# Nanobody design against a Fervidicoccus NifU family protein

Target, a NifU family protein from Fervidicoccus: MRTEEIFEKAREEYNKYRDPEARAEIVEVDEGKGEAVIKIEGSFCRTCGVDDWIDDFKYVLEDLGVKAKIVEYEIYHERDEAKARFRIEIPKK

Starting nanobody, numbered sequentially along the chain: QVQLVESGGGLVQAGGSLRLSCAASGRTERIRVIGWFRQAPGKEREIVGAIRWRRGRTYYADSVRGRVTISRDYAQNTVYLQMNSLKPEDTAVYYCAAFRYPAYFRGPKTPPRDYWGQGTQVTVSS

Predicted complex (target, then binder):
């Protein structure tokens, strides 16, 4: 499964139970690095525990069977938006 | 799947202390939060607190803040709820629940909770 396909499945699963409090969109995908930049919008930016909402995307990726980490992220409180870069590694069987 | 078993409930006098246990078994690798809830007669179930499994970070509801502590034992896959200075209003059935996603615990939608225990009764007499 390609990087883009994995991130698209993660986006769908993330939004299923979190929209409209947090909604994820894919901004860009780097197949060579196995990375994507994800924009997450919603009222969660005004709450305590913003990191839990970003971590959730990583956990959705892990539940799809990949190793995932958050490379970096930034919160834009004025726009109720976060951007986060995730990196995945697809395990060999 | 995952099974959760609460224990440690019972009758205790006001001002006393009690420690509840939530033992998890089965496929626990996707569990990231364990929460404690309670339901008193005639009331809706309410959260008591929760713990992030890997990081150990805790959350406590305002109604119990300062009187409860949640901790974990990795070796036994067990989470504890230590309750002190118990009051008659703490009388309830106490449940543990396991969640795959920390933000579900805080979100407006209640996702399918992956697993619930059967509950253990705590009765605080005056």
């Amino acid at each position: 499964m390609r990087t883009e396909e994995i991130f698209e499945k993660a986006r769908e699963e993330y939004n299923k139970y979190r929209d409209p409090e947090a909604r994820a969109e894919i901004v860009e995908v780097d197949e060579g690095k196995g990375e994507a930049v994800i924009k997450i919008e919603g009222s969660f930016c005004r709450t305590c525990g913003v990191d839990d909402w970003i971590d959730d995307f990583k956990y959705v990726l892990e539940d799809l069977g990949v190793k995932a980490k958050i490379v970096e992220y930034e919160i834009y409180h004025e726009r109720d938006e976060a951007k986060a870069r995730f990196r995945i590694e697809i395990p060999k069987k | 799947q995952v099974q959760l078993v609460e224990s440690g409930g019972g009758l205790v006098q006001a001002g006393g202390s009690l420690r509840l246990s939530c033992a998890a078994s089965g496929r626990t690798e996707r569990i990231r939060v364990i929460g404690w809830f309670r339901q008193a007669p005639g009331k809706e179930r309410e959260i008591v607190g929760a713990i992030r499994w890997r990081r150990g970070r805790t959350y406590y509801a305002d109604s119990v803040r300062g009187r409860v502590t949640i901790s974990r034992d990795y070796a036994q896959n067990t989470v504890y709820l230590q309750m002190n200075s118990l009051k008659p209003e703490d009388t309830a059935v106490y449940y543990c629940a396991a969640f795959r996603y920390p933000a579900y615990f805080r979100g407006p939608k209640t996702p399918p909770r992956d697993y619930w225990g059967q509950g253990t009764q705590v009765t605080v007499s005056s």

All structures and binding effects described here were computed, not observed in experiments.

## CDR3 and CDR2 near the target's Asp52

The R106G mutant, in CDR3, was predicted to bind more weakly than the starting design. Arg106 had formed a salt bridge with the target's Asp52, and the mutant could not be placed reliably. The lost charge pair or glycine's extra flexibility may have been responsible.

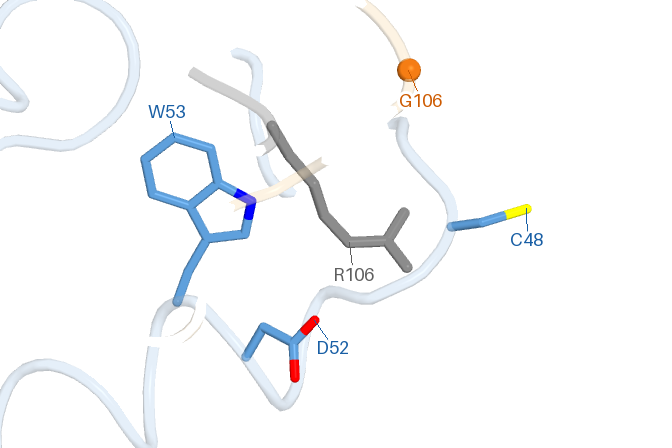
R106G near the target's Asp52 and Trp53, with the old side chain gray, the new one orange and target residues blue. Each close-up shows one of several predicted models, with close polar atoms joined by dashes; the text counts only contacts that most of the models share.

A103R, also in CDR3, was predicted to bind much more weakly. Ala103 had rested against the target's Trp53 and Asp56, with a backbone hydrogen bond to Asp56. The mutant's binding mode was uncertain, but arginine was probably too large for this spot, despite the acidic surroundings.

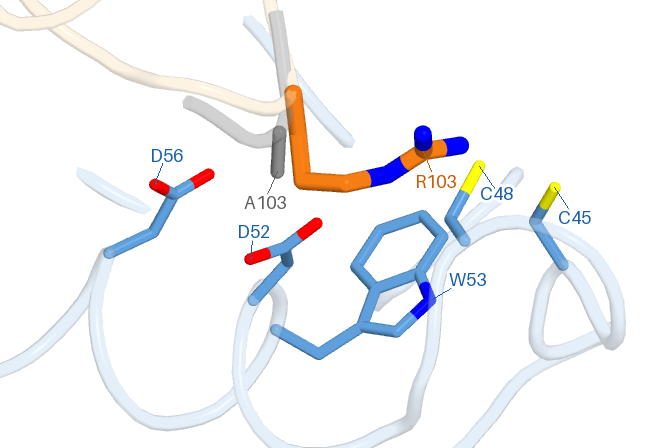
A103R with the target's Asp52, Trp53 and Asp56.

With A103G, predicted binding was weaker, and again no dependable complex emerged. Glycine lacks alanine's methyl group and loosens the backbone, so the position seemed to need a side chain, but a small one.

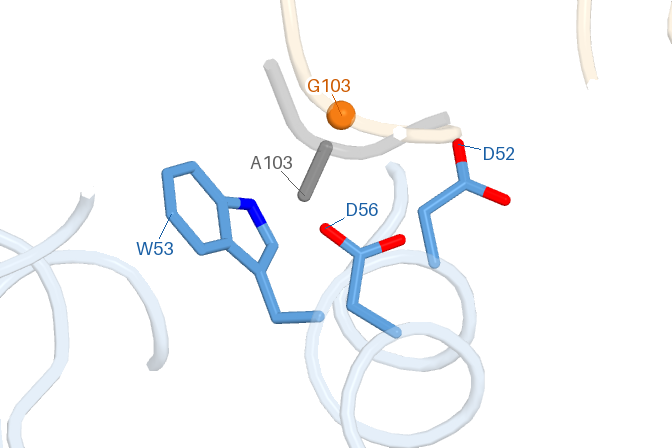
A103G beside the target's Trp53 and Asp56.

The neighboring P102Y mutant was predicted to bind more tightly and became the best design so far. Pro102 had touched the target's Asp52 and Tyr59. Tyr102 instead lay against Asp52 and Trp53 and made a backbone hydrogen bond to Asp56. Aromatic packing and a backbone NH, which proline lacks, plausibly explained the gain. Meanwhile, the binder's Arg52 lost its bonds to the target's Asp55 and Tyr59, and Ala103 replaced Tyr104 against the target's Arg18.

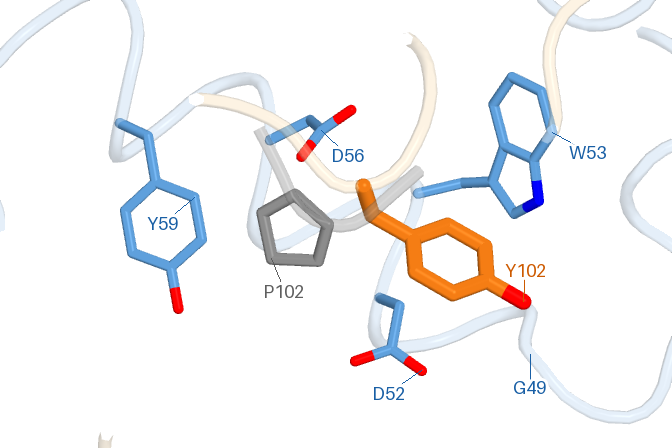
P102Y among the target's Asp52, Trp53, Asp56 and Tyr59.

Adding R52S in CDR2 tightened predicted binding further, and this change was also kept. The binder's Arg52 had formed a salt bridge with the target's Asp52, which serine only grazed. However, the binder's Arg54 now reached the target's Tyr59 and paired with Glu62, while CDR3's Pro108 met the target's Arg18. Removing one long, charged side chain may have let the arginine-rich CDR2 settle better.

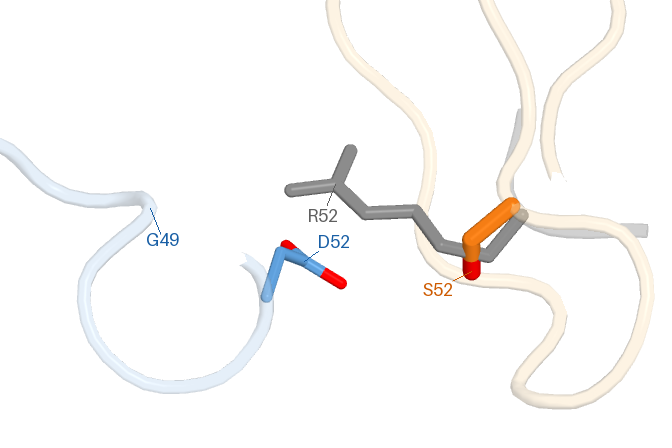
R52S near the target's Gly49 and Asp52.

## The aromatic contacts and their surroundings

The CDR3 double mutant P108D and P112A was predicted to bind much more weakly than the best design so far. Pro108 had lain against the target's Arg18 and Glu21, and Pro112 against its Tyr17. The mutant had no trustworthy placement. Losing two rigid residues or bringing an acid near Glu21 could have hurt, but the changes were not tested separately.

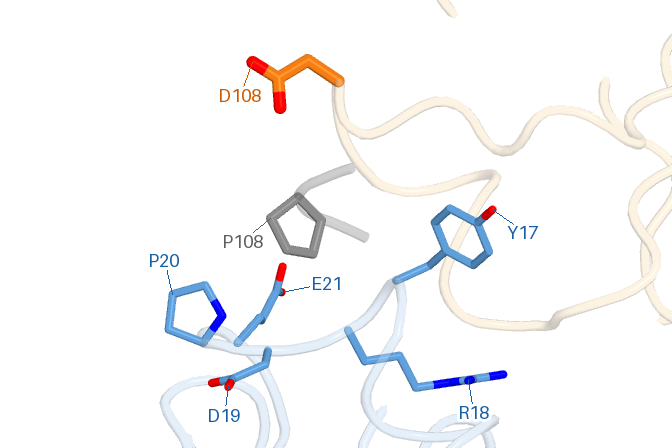
P108D beside the target's Tyr17, Arg18 and Glu21.

Combining Y101F and Y102I in CDR3 gave much weaker predicted binding. Phe101 retained contact with the target's Asp56, Tyr59 and Val60, but lost Arg18 and Asp63, including the hydrogen bond to Asp63. Ile102 kept the backbone bond to Asp56 but no longer reached Trp53. The missing hydroxyl at 101, the missing ring at 102, or both may have mattered.

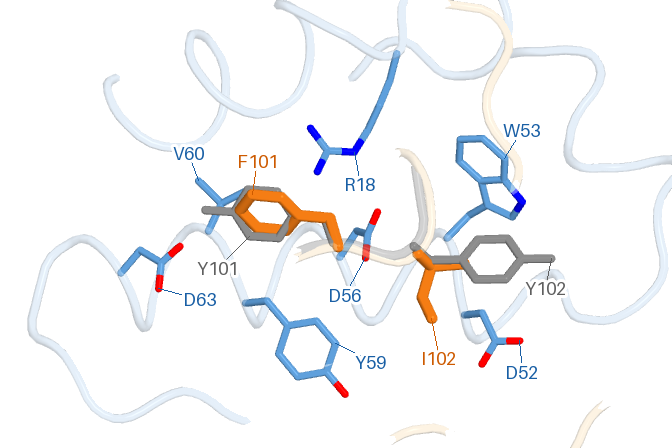
Y101F and Y102I with the target's Trp53, Asp56, Tyr59 and Asp63.

Y104M, further along CDR3, was predicted to bind more weakly. Tyr104 had packed against the target's Tyr17, whereas methionine found no stable partner. The binder's Pro108 and Pro112 also lost touch with the target's Arg18 and Tyr17, respectively, suggesting that the flat ring helped seat this whole stretch.

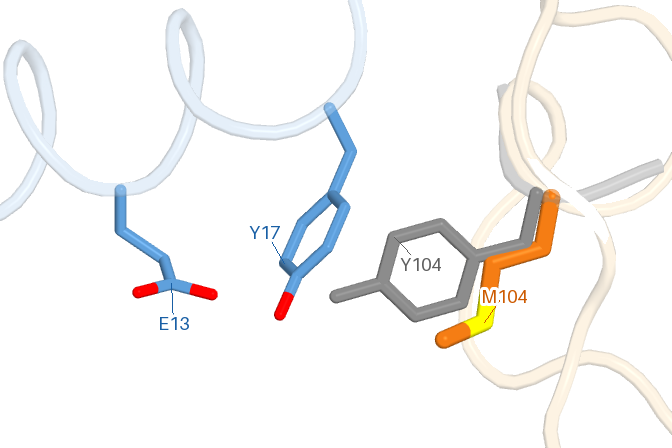
Y104M near the target's Glu13 and Tyr17.

Predicted binding was much weaker for the CDR3 pair R100H and Y102K. Arg100 had only brushed the target's Asp63, while Tyr102 had packed against its Asp52 and Trp53. The mutant could not be positioned with confidence. Losing the ring at 102 was a plausible cause, though histidine's share was unknown.

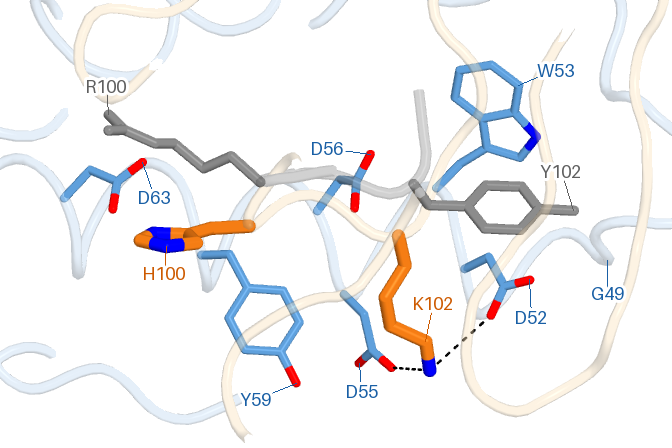
R100H and Y102K with the target's Asp52, Trp53, Asp56 and Asp63.

## Charged positions across the three loops

R32S in CDR1, together with R106E in CDR3, was predicted to bind much more weakly. Ser32 still touched the target's Tyr59 but could not replace arginine's salt bridges to Glu62 and Asp63. The binder's Arg30 and Tyr101 also stopped packing against Asp63. Position 106, by now only skimming the target's Glu21 and Trp53, kept a faint contact with Trp53. Both changes made the binder less positive against an acidic surface, which probably hurt.

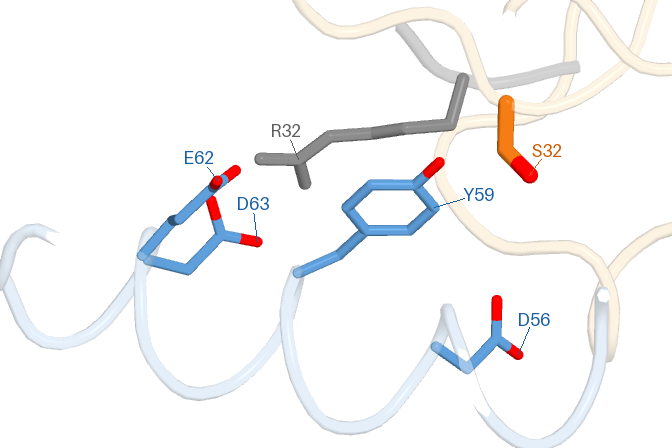
R32S facing the target's Tyr59, Glu62 and Asp63.

Y59H in CDR2, together with P108R in CDR3, was predicted to bind more tightly, and both changes were carried forward. The binder's Tyr59 had made no steady contact, but His59 hydrogen-bonded to the target's Asp52. Arg108 gave up proline's contacts with the target's Arg18 and Glu21 and made no stable new ones. The binder's Arg57 switched a salt bridge from the target's Asp51 to Asp55, Tyr102 reached the target's Gly49, and Arg55 came near the target's like-charged Lys58. The new hydrogen bond or the added positive charge could have helped, but neither change was isolated.

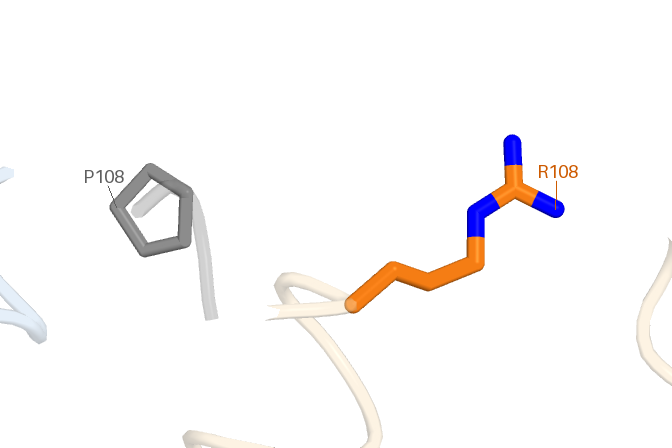
P108R, with no target residue close enough to be drawn.

The CDR3 mutant R106V was predicted to bind about as tightly as the best design so far and was not kept. Valine packed against the target's Trp53, which arginine had merely grazed, while the binder's Tyr101 lost its packing against Asp63. With its original salt bridge already gone, Arg106 appeared replaceable.

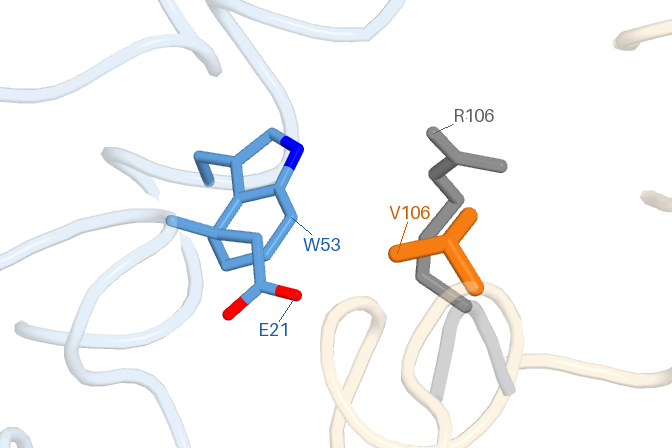
R106V near the target's Glu21 and Trp53.

## Loop positions outside direct contact

R113A, late in CDR3, was predicted to bind much more weakly. Neither side chain touched the target steadily, yet in CDR2, Arg54 left the target's Tyr59 and Arg57 lost its salt bridge to Asp55. Arg113 may have contributed through loop shape or overall charge.

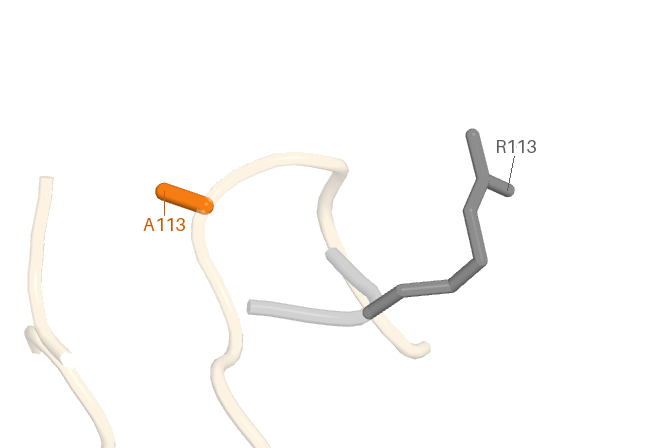
R113A, with no target residue within drawing range.

The CDR1 change V33A also gave much weaker predicted binding. Neither residue had a lasting target contact. The binder's Arg57 regained the target's Asp51, but Arg54 lost its salt bridge to Glu62, Arg100 lost one to Asp63, and Arg30 stopped packing on Asp63. Valine's bulk may have supported the loops presenting these arginines.

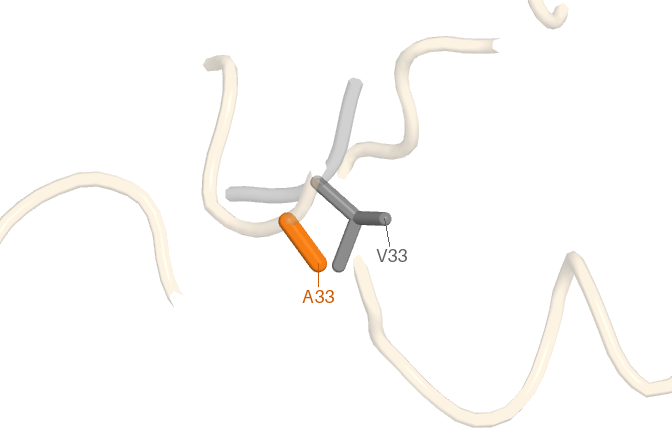
V33A, with no target residue near enough to show.

For P111G in CDR3, predicted binding was much weaker. Neither residue engaged the target steadily, and the contacts offered no explanation. Exchanging rigid proline for glycine may have left the loop less ready to adopt its bound shape.

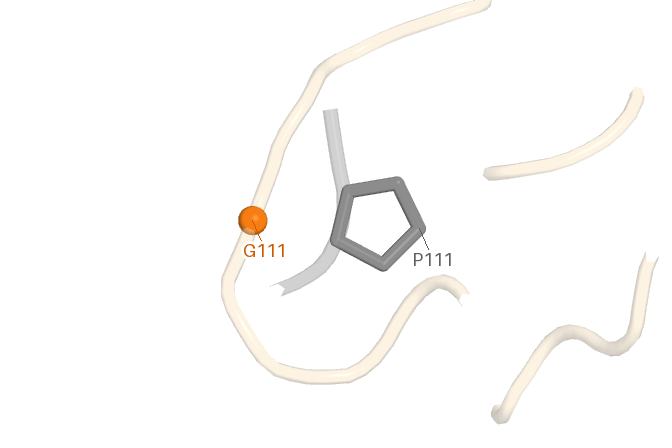
P111G, with no target residue close enough to appear.

## CDR3 near the target's Tyr17

Pairing V33A with the CDR3 change K109N was predicted to weaken binding greatly. Ala33 again had no stable contact, and Asn109 lay against the target's Tyr17 as lysine had. CDR2 rearranged: Ser52 replaced His59 in hydrogen-bonding to the target's Asp52, Arg55 paired with its Asp51, and Arg57 lost its Asp55. Since V33A alone had caused a large predicted loss, it could account for this one.

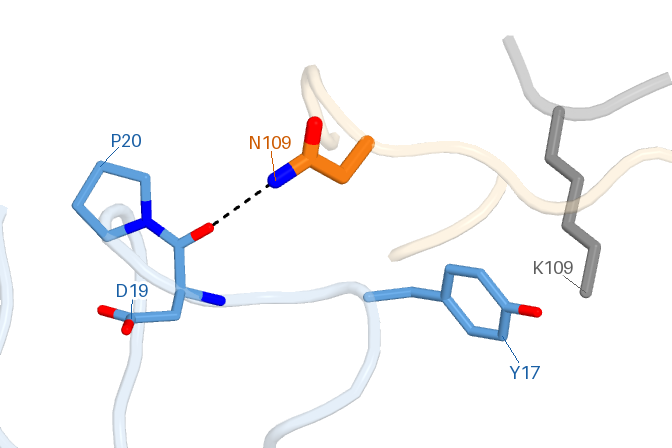
K109N beside the target's Tyr17, Asp19 and Pro20.

The CDR3 mutant G107L was predicted to bind much more weakly. Glycine had no steady contact, whereas leucine packed against the target's Tyr17, Arg18 and Trp53. However, the binder's His59 lost its hydrogen bond to Asp52, and Tyr102 left Gly49. The added bulk may have displaced the binder or disturbed a turn that needed glycine, outweighing the new packing.

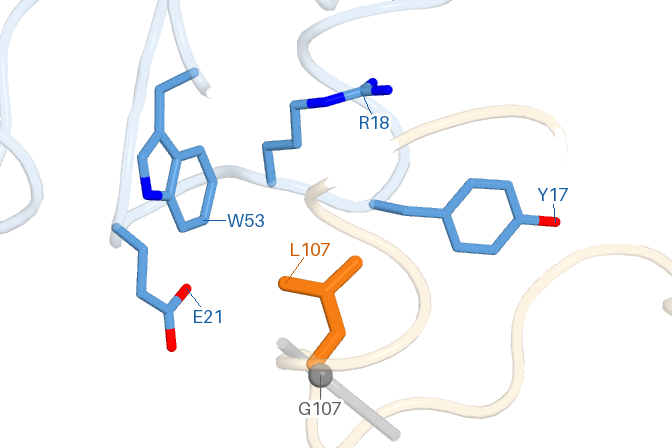
G107L among the target's Tyr17, Arg18, Glu21 and Trp53.

With R106V and K109N together in CDR3, predicted binding was essentially unchanged, and neither was kept. Val106 again met the target's Trp53, while Asn109 exchanged packing on the target's Tyr17 for a hydrogen bond to the Asp19 backbone. As R106V alone had been neutral, K109N appeared tolerated too.

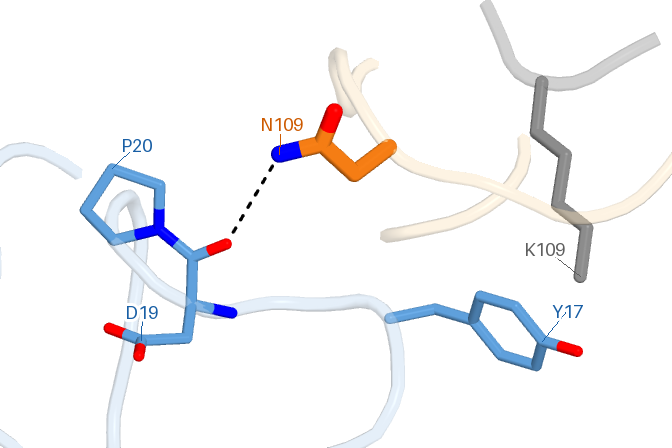
K109N with the target's Tyr17, Asp19 and Pro20.

## CDR3 over the target's Asp56 and Tyr59

Y101D was predicted to bind much more weakly. Tyr101 had spanned the target's Arg18, Asp56, Tyr59, Val60 and Asp63, hydrogen-bonding to Asp63. Aspartate formed a salt bridge with Arg18 but sat near the like-charged Asp56. The binder shifted, and its Arg30 and Arg54 lost packing against the target's Asp63 and Tyr59. One charge pair apparently could not make up for the ring and the added repulsion.

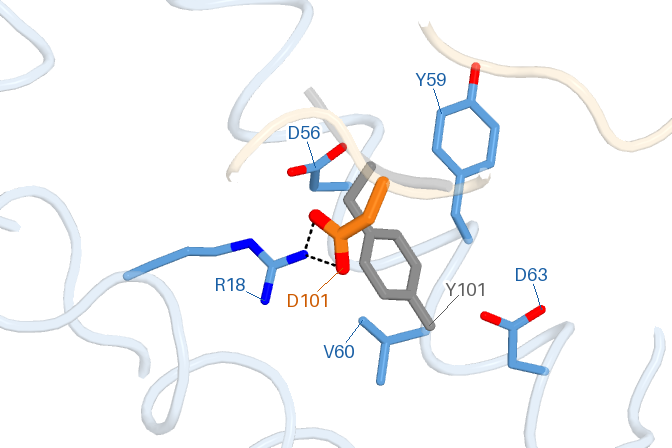
Y101D among the target's Arg18, Asp56, Tyr59, Val60 and Asp63.

## What the target favors

The best design overall carried R52S, Y59H, P102Y and P108R. It was predicted to bind much more tightly than the starting nanobody, with a confidently modelled interface.

Final sequence: QVQLVESGGGLVQAGGSLRLSCAASGRTERIRVIGWFRQAPGKEREIVGAISWRRGRTHYADSVRGRVTISRDYAQNTVYLQMNSLKPEDTAVYYCAAFRYYAYFRGRKTPPRDYWGQGTQVTVSS

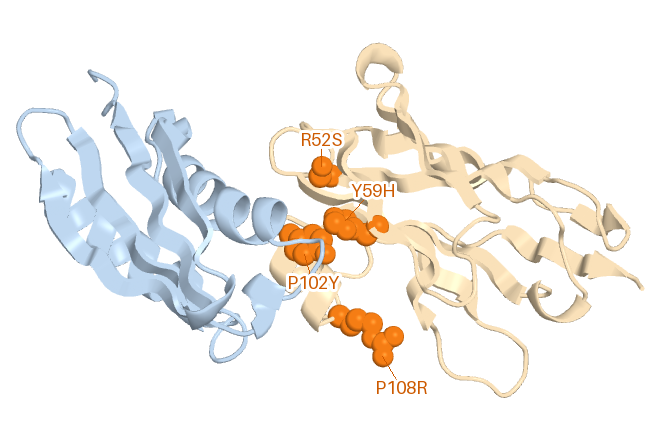
The final complex, with the target pale blue, the binder pale orange and the changed side chains as orange spheres.

The predictions favored an aromatic CDR3 core. This meant tyrosine at 101 across the target's Tyr59, Val60 and Asp63, tyrosine at 102 against its Trp53, a small alanine at 103, and tyrosine at 104 against its Tyr17. The backbones of binder residues 102 and 103 both hydrogen-bonded to the target's Asp56.

Around that core, the models favored positive and polar partners for the target's helical acids. The binder's Arg30, Arg32, Arg54 and Arg100 served Glu62 and Asp63, while its Arg55, Arg57 and His59 served Asp52 and Asp55. Most of these roles rested on modelled contacts rather than individual changes. Arginine did not suit every site: serine was preferred at binder position 52 and alanine at 103, while 106 accepted valine and 109 appeared to accept asparagine.

The predictions argued against bulk at binder positions 103 and 107, losing the core tyrosines, and placing acids near the target's own. They also favored keeping the binder's Val33, Pro111 and Arg113, although none had a steady contact with the target.